The target is Immunity protein 42 from Bacteroidota, or possibly one domain of it: MLIKHHDDFFVQWETVFVVNDHLNLGIFNFWIDDKAYPAAGINITLNSLFYELVSEIPMIETLKLDIGNLPIDEIDFDNYEDNNLVWINSGELFQYGFALIIGFNGNTERIFFTKDFEKTYDEIVLPKGTFLQILKDLSQHSFKKNN

The starting design is a minibinder of 72 residues: MKRQERVRAKARKYGEGLRRQVEEFLAEHPNERLREELGRVEEAVASDIEDADELFAPIRELSALLHALLMQ

Predicted structure:
């Protein structure tokens, strides 16, 4: 399964096993500049992951102020709530050290990502709305109770 | 410092979620290994482990074991 609206930032997931016809266990990766994150094996509850990621849609949509072009080494990730950043959090991914933080700069979004439990962050810059479009597509899979 | 405090708080929160799931499973399916792995998570969360990967290792192992048992 592939949700791809940008060549350099997209998601891929696969259900490997279904418990009692509803609980989907499998793999999930963010693909960022041709690298998979967390690139871990099967051990993710996809239902919980989709729910947790989608729950950040309102926070992203209500983010009013930009962080501009502030250099990544000047960003205070410890106080992201007060610095116009939204932390995209799921325990399913963070147990492998992976997390994302999003902020805006005009018509772009700045996505900061870690693979080492927030010791270091890397950055990718995308057209504004790229990440939100991915999350909205995931919400179609996570919250369809008729499926 | 603040990062370390946040990381530890997340280990505690995620570990509590796993504990509830494990206890639900154990109520229906007693399992000594699952109980032992739950204990290791509780010990790690209560410890002063500074390395985040070491702190989350027992959490990942407990999650993997629970998922393996659910797949049976």
């Amino acid at each position: 399964m592939l949700i791809k609206h940008h060549d350099d930032f997209f998601v891929q997931w696969e259900t490997v096993f279904v418990v009692n016809d509803h609980l989907n266990l499998g793999i999930f990766n963010f693909w960022i500049d041709d690298k998979a994150y967390p690139a871990a094996g099967i051990n993710i509850t996809l239902n919980s992951l989709f729910y947790e990621l989608v729950s950040e849609i309102p926070m992203i949509e209500t983010l009013k102020l930009d962080i501009g072009n502030l250099p990544i080494d000047e960003i205070d990730f410890d106080n992201y709530e007060d610095n116009n950043l939204v932390w995209i959090n799921s325990g399913e991914l963070f147990q492998y050290g992976f997390a994302l933080i999003i902020g805006f700069n005009g018509n772009t979004e700045r996505i900061f990502f870690t693979k080492d439990f927030e010791k270091t962050y890397d950055e990718i810059v995308l057209p504004k709305g790229t990440f939100l479009q991915i999350l909205k597509d995931l919400s179609q899979h996570s919250f369809k109770k008729n499926n | 410092m603040k990062r370390q405090e946040r990381v530890r708080a997340k280990a505690r929160k995620y570990g509590e979620g796993l504990r509830r799931q494990v206890e639900e499973f154990l109520a229906e399916h007693p399992n000594e290994r699952l109980r032992e792995e739950l204990g290791r998570v509780e010990e790690a969360v209560a410890s002063d482990i500074e390395d985040a990967d070491e702190l989350f290792a027992p959490i990942r192992e407990l999650s993997a074991l629970l998922h393996a048992l659910l797949m049976q």

The site on the target runs from an acidic patch at D78 and E118, across the aromatic rings of W87, F94 and F117, past E92, Q95 and Y96, to the N43 to T45 loop and the hydrophobic strand residues F17, V19 and L25. The binder lays its first and third helices over this surface. All structures and effects here come from computation, and none is measured at the bench. Each variant is compared with the template, the best design up to that point. Changed residues always belong to the binder, and the partners they contact belong to the target.

Is the target predicted to be bound less tightly after Y14L, A52P and S63R? Yes, less tightly. In the first helix, Y14 lies against the target's G91, E92 and Q95 and hydrogen-bonds to E92, whereas leucine reaches only G91 and Q95. In the third helix, P52 still touches F117, and R63 adds a salt bridge to E92 and hydrogen bonds to T45 and Q95. Losing the ring may outweigh these gains, but the three changes cannot be separated.

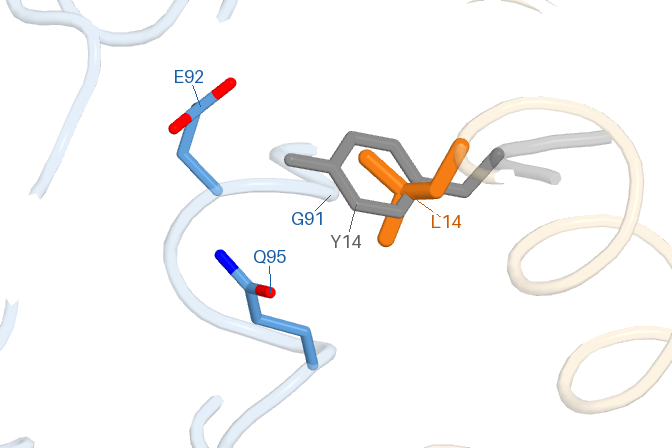
Y14L beside the target's G91, E92 and Q95, with the old side chain gray, the new one orange and target residues blue. Dashes in these pictures mark polar contacts in a single prediction; the text counts only contacts that most of the models share.

What happens to predicted binding in the R3A, Y14F and R60Y variant? It likely drops sharply, and the model cannot place the binder with confidence. In the template, R3 hydrogen-bonds to the backbone of F117, Y14 to E92, and R60, in the third helix, to the backbone of Q95. The variant removes all these donor groups, so any of the changes could be responsible.

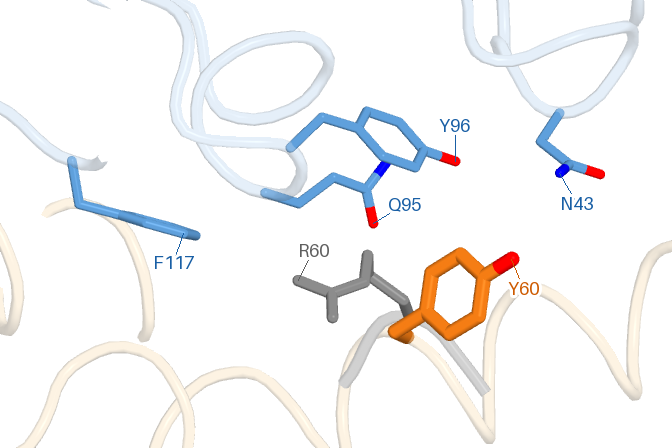
R60Y with the target's N43, Q95, Y96 and F117.

Assuming a variant with K10H, A52T and H67F were built, would it be expected to beat the template at binding? Probably not; it would fall far short, and no reliable complex emerges. The template's K10 stretches over W87 and F94, A52 meets F117, and H67, late in the third helix, hydrogen-bonds to N43 and T45. Phenylalanine cannot make those bonds and histidine has less reach than lysine, but the cause stays open.

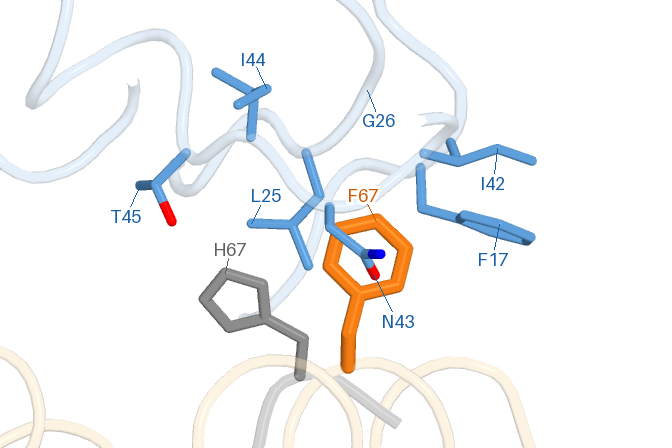
H67F with the target's F17, L25, G26 and I42 to T45.

What do R6Q, D53L and H67S do to modelled binding? They weaken it greatly, leaving the binder's position uncertain. R6, in the first helix, forms salt bridges with D78 and E118, which neutral glutamine cannot replace. D53 rests on F117, and serine is probably too short to span L25, N43 and I44 as H67 does. The lost charge is a plausible culprit among several.

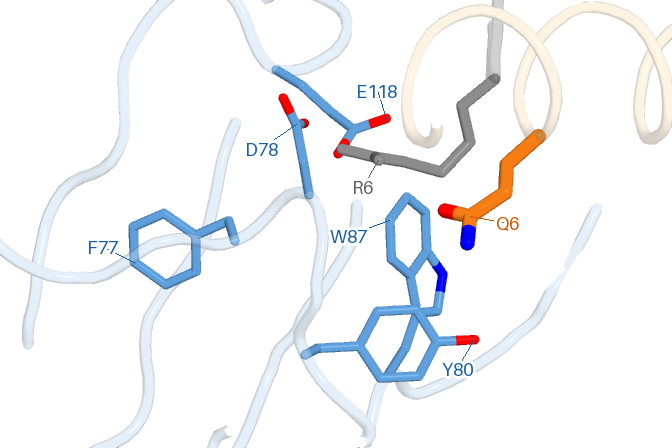
R6Q with the target's F77, D78, Y80, W87 and E118.

Do R3V, R60G and A64M favour or disfavour binding in the prediction? They strongly disfavour it, and no trustworthy arrangement is found. Valine and glycine give up the arginines' hydrogen bonds to the target backbone, and glycine also tends to loosen a helix. Methionine adds bulk where A64 only grazes N43.

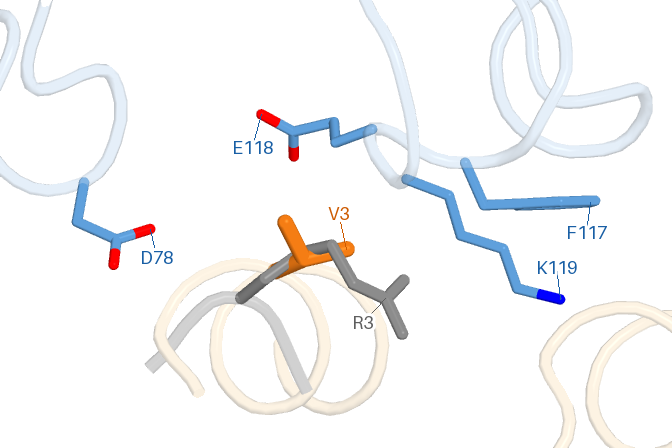
R3V with the target's D78, F117, E118 and K119, the variant laid onto the earlier design's pose.

Is the target expected to be bound less tightly after R60E alone? Yes, far less tightly. R60 lies along Q95 and Y96 and donates a hydrogen bond to the Q95 backbone. Glutamate keeps only the Y96 contact, and a new salt bridge from the binder's D53 to the target's K119 does not compensate. A backbone carbonyl needs a donor, which probably explains why arginine suits this spot and a carboxylate does not.

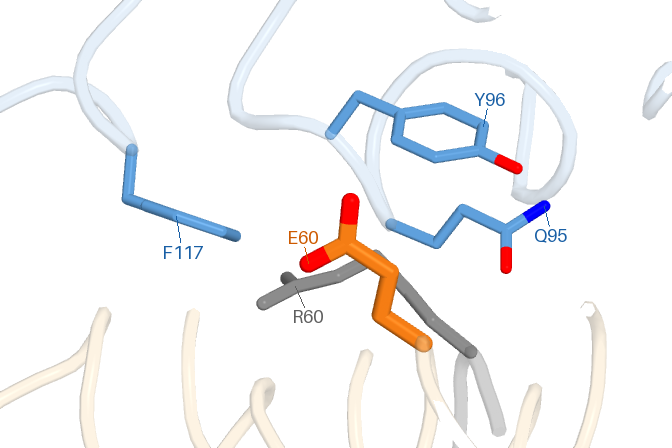
R60E with the target's Q95, Y96 and F117.

What happens to computed binding with D51S, F56Y and R60S? It likely falls a long way. S51, in a binder loop, loses the salt bridge to K119, while Y56 keeps phenylalanine's contacts with F94, Q95 and F117. S60 touches Q95 without bonding to its backbone. The first helix also changes partners, as R3 leaves the F117 backbone and takes over D78 and E118 from R6. The result fits a need for R60, though it does not isolate it.

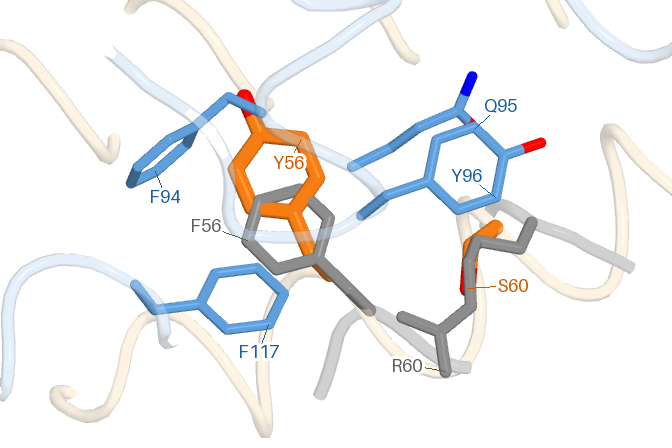
F56Y and R60S with the target's F94, Q95, Y96 and F117.

If the R3G, F56M and S63R variant were built, should we expect it to outbind the template? Probably not; it would trail badly, with no dependable docking. Glycine removes the side chain that lies along E118 and K119, methionine replaces the ring between F94 and F117, and arginine fills a spot where serine merely brushes N43 and Q95. Losing either R3 or the ring could plausibly unseat the binder.

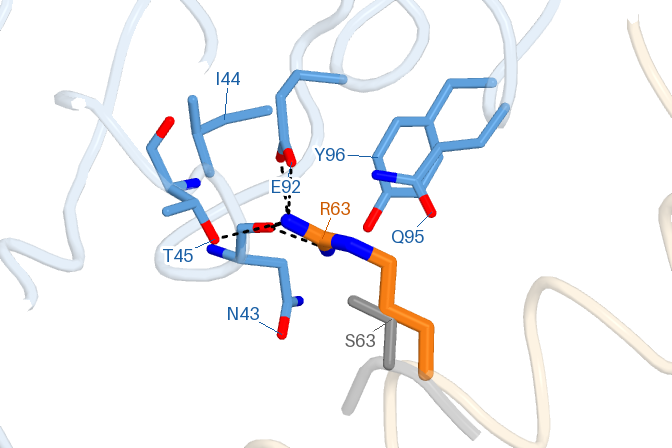
S63R with the target's N43, I44, T45, E92, Q95 and Y96.

What do Q21R, S63N and H67Q do to predicted binding? They strengthen it, and this variant becomes the template. Q21, in the first helix, has no lasting partner, but arginine reaches a salt bridge with E92 and hydrogen bonds with T45 and S48. N63 and Q67 both hydrogen-bond to the N43 backbone, and Q67 stays against L25 while giving up histidine's contacts with I44 and T45. The new reach of R21 is an attractive explanation, but the credit belongs to the set.

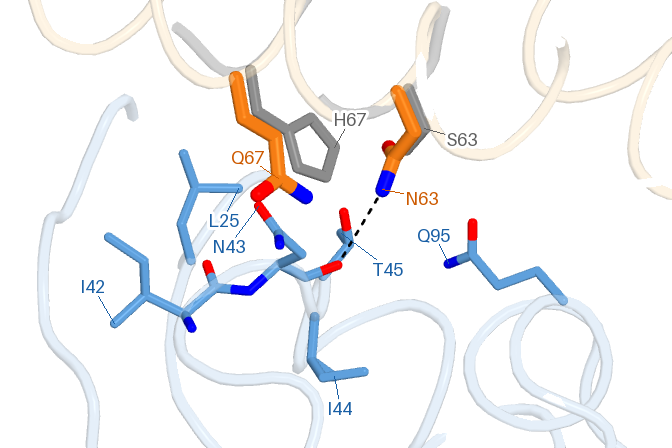
H67Q and S63N with the target's L25, I42 to T45 and Q95.

Do K2R, F56I and R60E favour or disfavour modelled binding? They disfavour it heavily, and the model settles on no convincing complex. K2, in the binder's opening loop, hardly meets D78, and isoleucine lacks the flat face that F56 offers F94 and F117. R60E is very costly alone on the starting design, so it may suffice to explain this outcome.

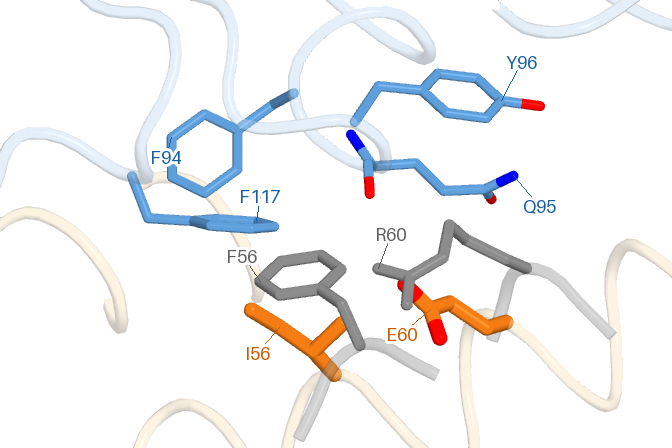
F56I and R60E with the target's F94, Q95, Y96 and F117.

Is the target predicted to be bound less tightly after R6K? Yes, much less tightly, although the charge is the same. R6 bridges D78 and E118 and rests on W87, while lysine only skims Y80, and the binder's R3 loses its bond to the F117 backbone. Arginine's broad guanidinium group can engage several acids at once, so shape seems to matter here as well as charge.

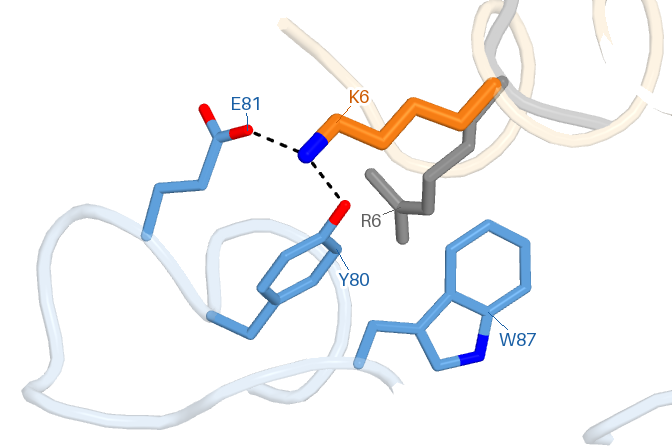
R6K with the target's Y80, E81 and W87, the old binder laid onto the new pose.

What happens to expected binding in the V7Q, I59M and R60M variant? It likely goes down. Q7, in the first helix, keeps valine's contact with F94 and adds hydrogen bonds to E118 and the F117 backbone, while R3 trades that backbone for D78 and the backbone of E118. M59 settles more closely on Q95, but M60 holds only Y96. The additions apparently fail to repay the loss of arginine's bond to Q95.

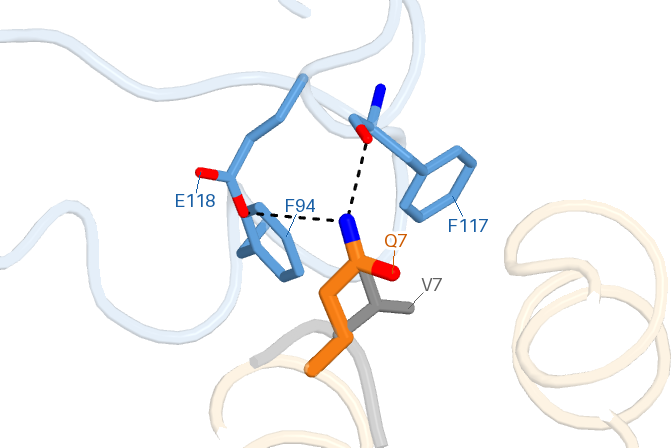
V7Q with the target's F94, F117 and E118.

Assuming the Y14F variant were built, would it be expected to bind better than the template? Most likely, yes, and it becomes the new template. Phenylalanine keeps the ring against G91, E92 and Q95 and gives up the hydroxyl's hydrogen bonds to E92 and Q95. The binder also loses its hold on W87 and the bridge from D51 to K119, so the contacts do not explain the gain. The hydroxyl appears dispensable here, which casts suspicion on R3A and R60Y in the earlier variant containing F14.

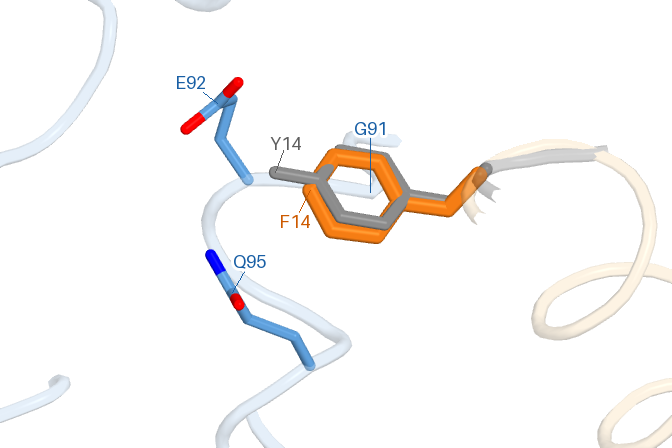
Y14F with the target's G91, E92 and Q95.

What does R3E do to computed binding? It weakens it greatly. R3 lies along E118 and K119 and hydrogen-bonds to the F117 backbone. Glutamate loses that bond and puts a negative charge near D78 and E118, where repulsion is likely. The binder's M1 also lets go of the D78 backbone and R21 loses its bridge to E92, although D51 regains K119.

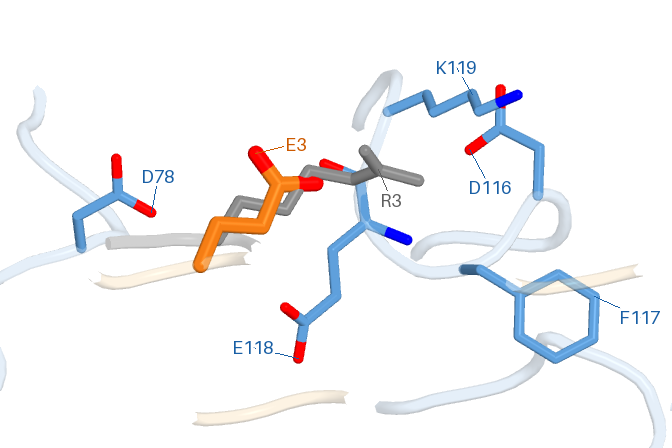
R3E with the target's D78 and D116 to K119.

Do G17V, E36A and Q67I favour or disfavour binding, as modelled? They favour it, and all three enter the template. Positions 17 and 36, in the first and second helices, make no sustained contact with the target before or after. I67 keeps glutamine's place against L25 and N43 but drops its hydrogen bond, which in the template goes to T45. Isoleucine may suit the hydrophobic L25, or the other changes may steady the binder's fold; the contacts do not decide between these.

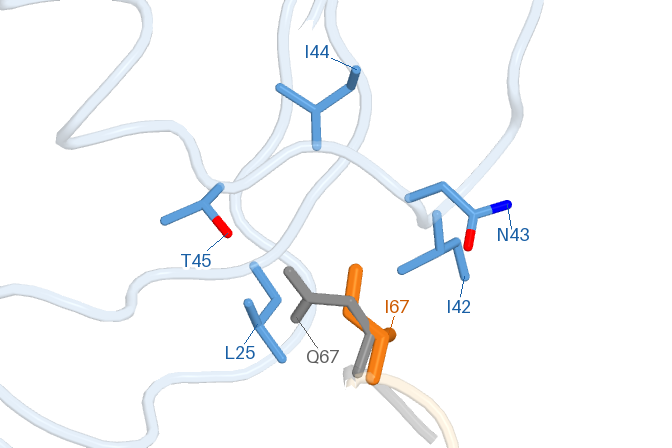
Q67I with the target's L25 and I42 to T45.

Is the target predicted to be bound less tightly after K2L? No, about equally tightly, so the template keeps its lysine. Both side chains only graze D78, which suggests that this loop position contributes little despite the nearby acid.

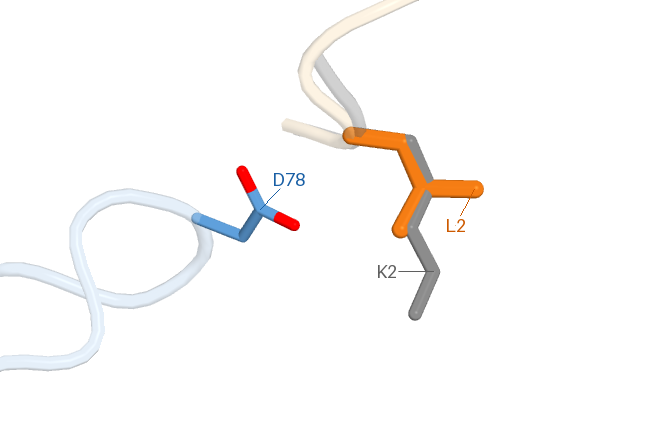
K2L beside the target's D78.

What happens to predicted binding with R21Y, R60F and L70E? It likely falls steeply. Y21 lies on L23 and T45 but loses arginine's bonds to T45, S48 and E92. F60 touches Y96 without holding Q95, and E70, near the end of the third helix, brings a charge to V19 and loses L25. R3 also leaves the F117 backbone. Each change plausibly costs something, so none can take the blame alone.

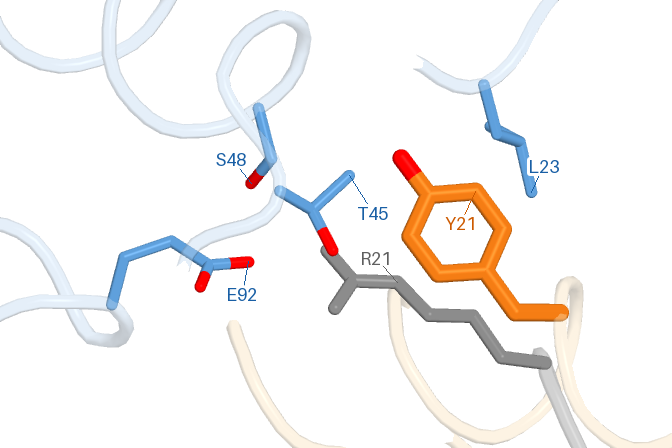
R21Y with the target's L23, T45, S48 and E92.

The best design overall carries Y14F, G17V, Q21R, E36A, S63N and H67I, has a confidently modelled interface, and is predicted to bind far better than the start: MKRQERVRAKARKFGEVLRRRVEEFLAEHPNERLRAELGRVEEAVASDIEDADELFAPIRELNALLIALLMQ

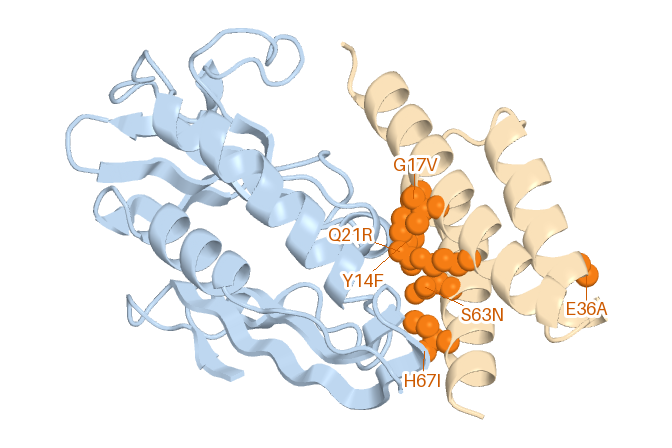
The whole final complex, with the target pale blue, the binder pale orange and the side chains that differ from the start as orange spheres.

What, then, does this target want from a binder? The predictions favour arginine at binder positions 3 and 6, facing the target's D78 and E118, and at position 60, donating to the Q95 backbone. At the centre they favour phenylalanine at 14, over G91, E92 and Q95, and they retain V7, K10 and F56 around the target's F94, though these three are never changed alone. Toward the far end, with support only from combined changes, they favour arginine at 21 for E92, T45 and S48, asparagine at 63 for the N43 backbone, and isoleucine at 67, beside the unchanged L70 and M71 on the hydrophobic strands. Position 2 appears tolerant. The predictions argue against an acid at 3, lysine at 6 and any of the replacements tried at 60, and against assuming that an extra hydrogen bond makes a better design.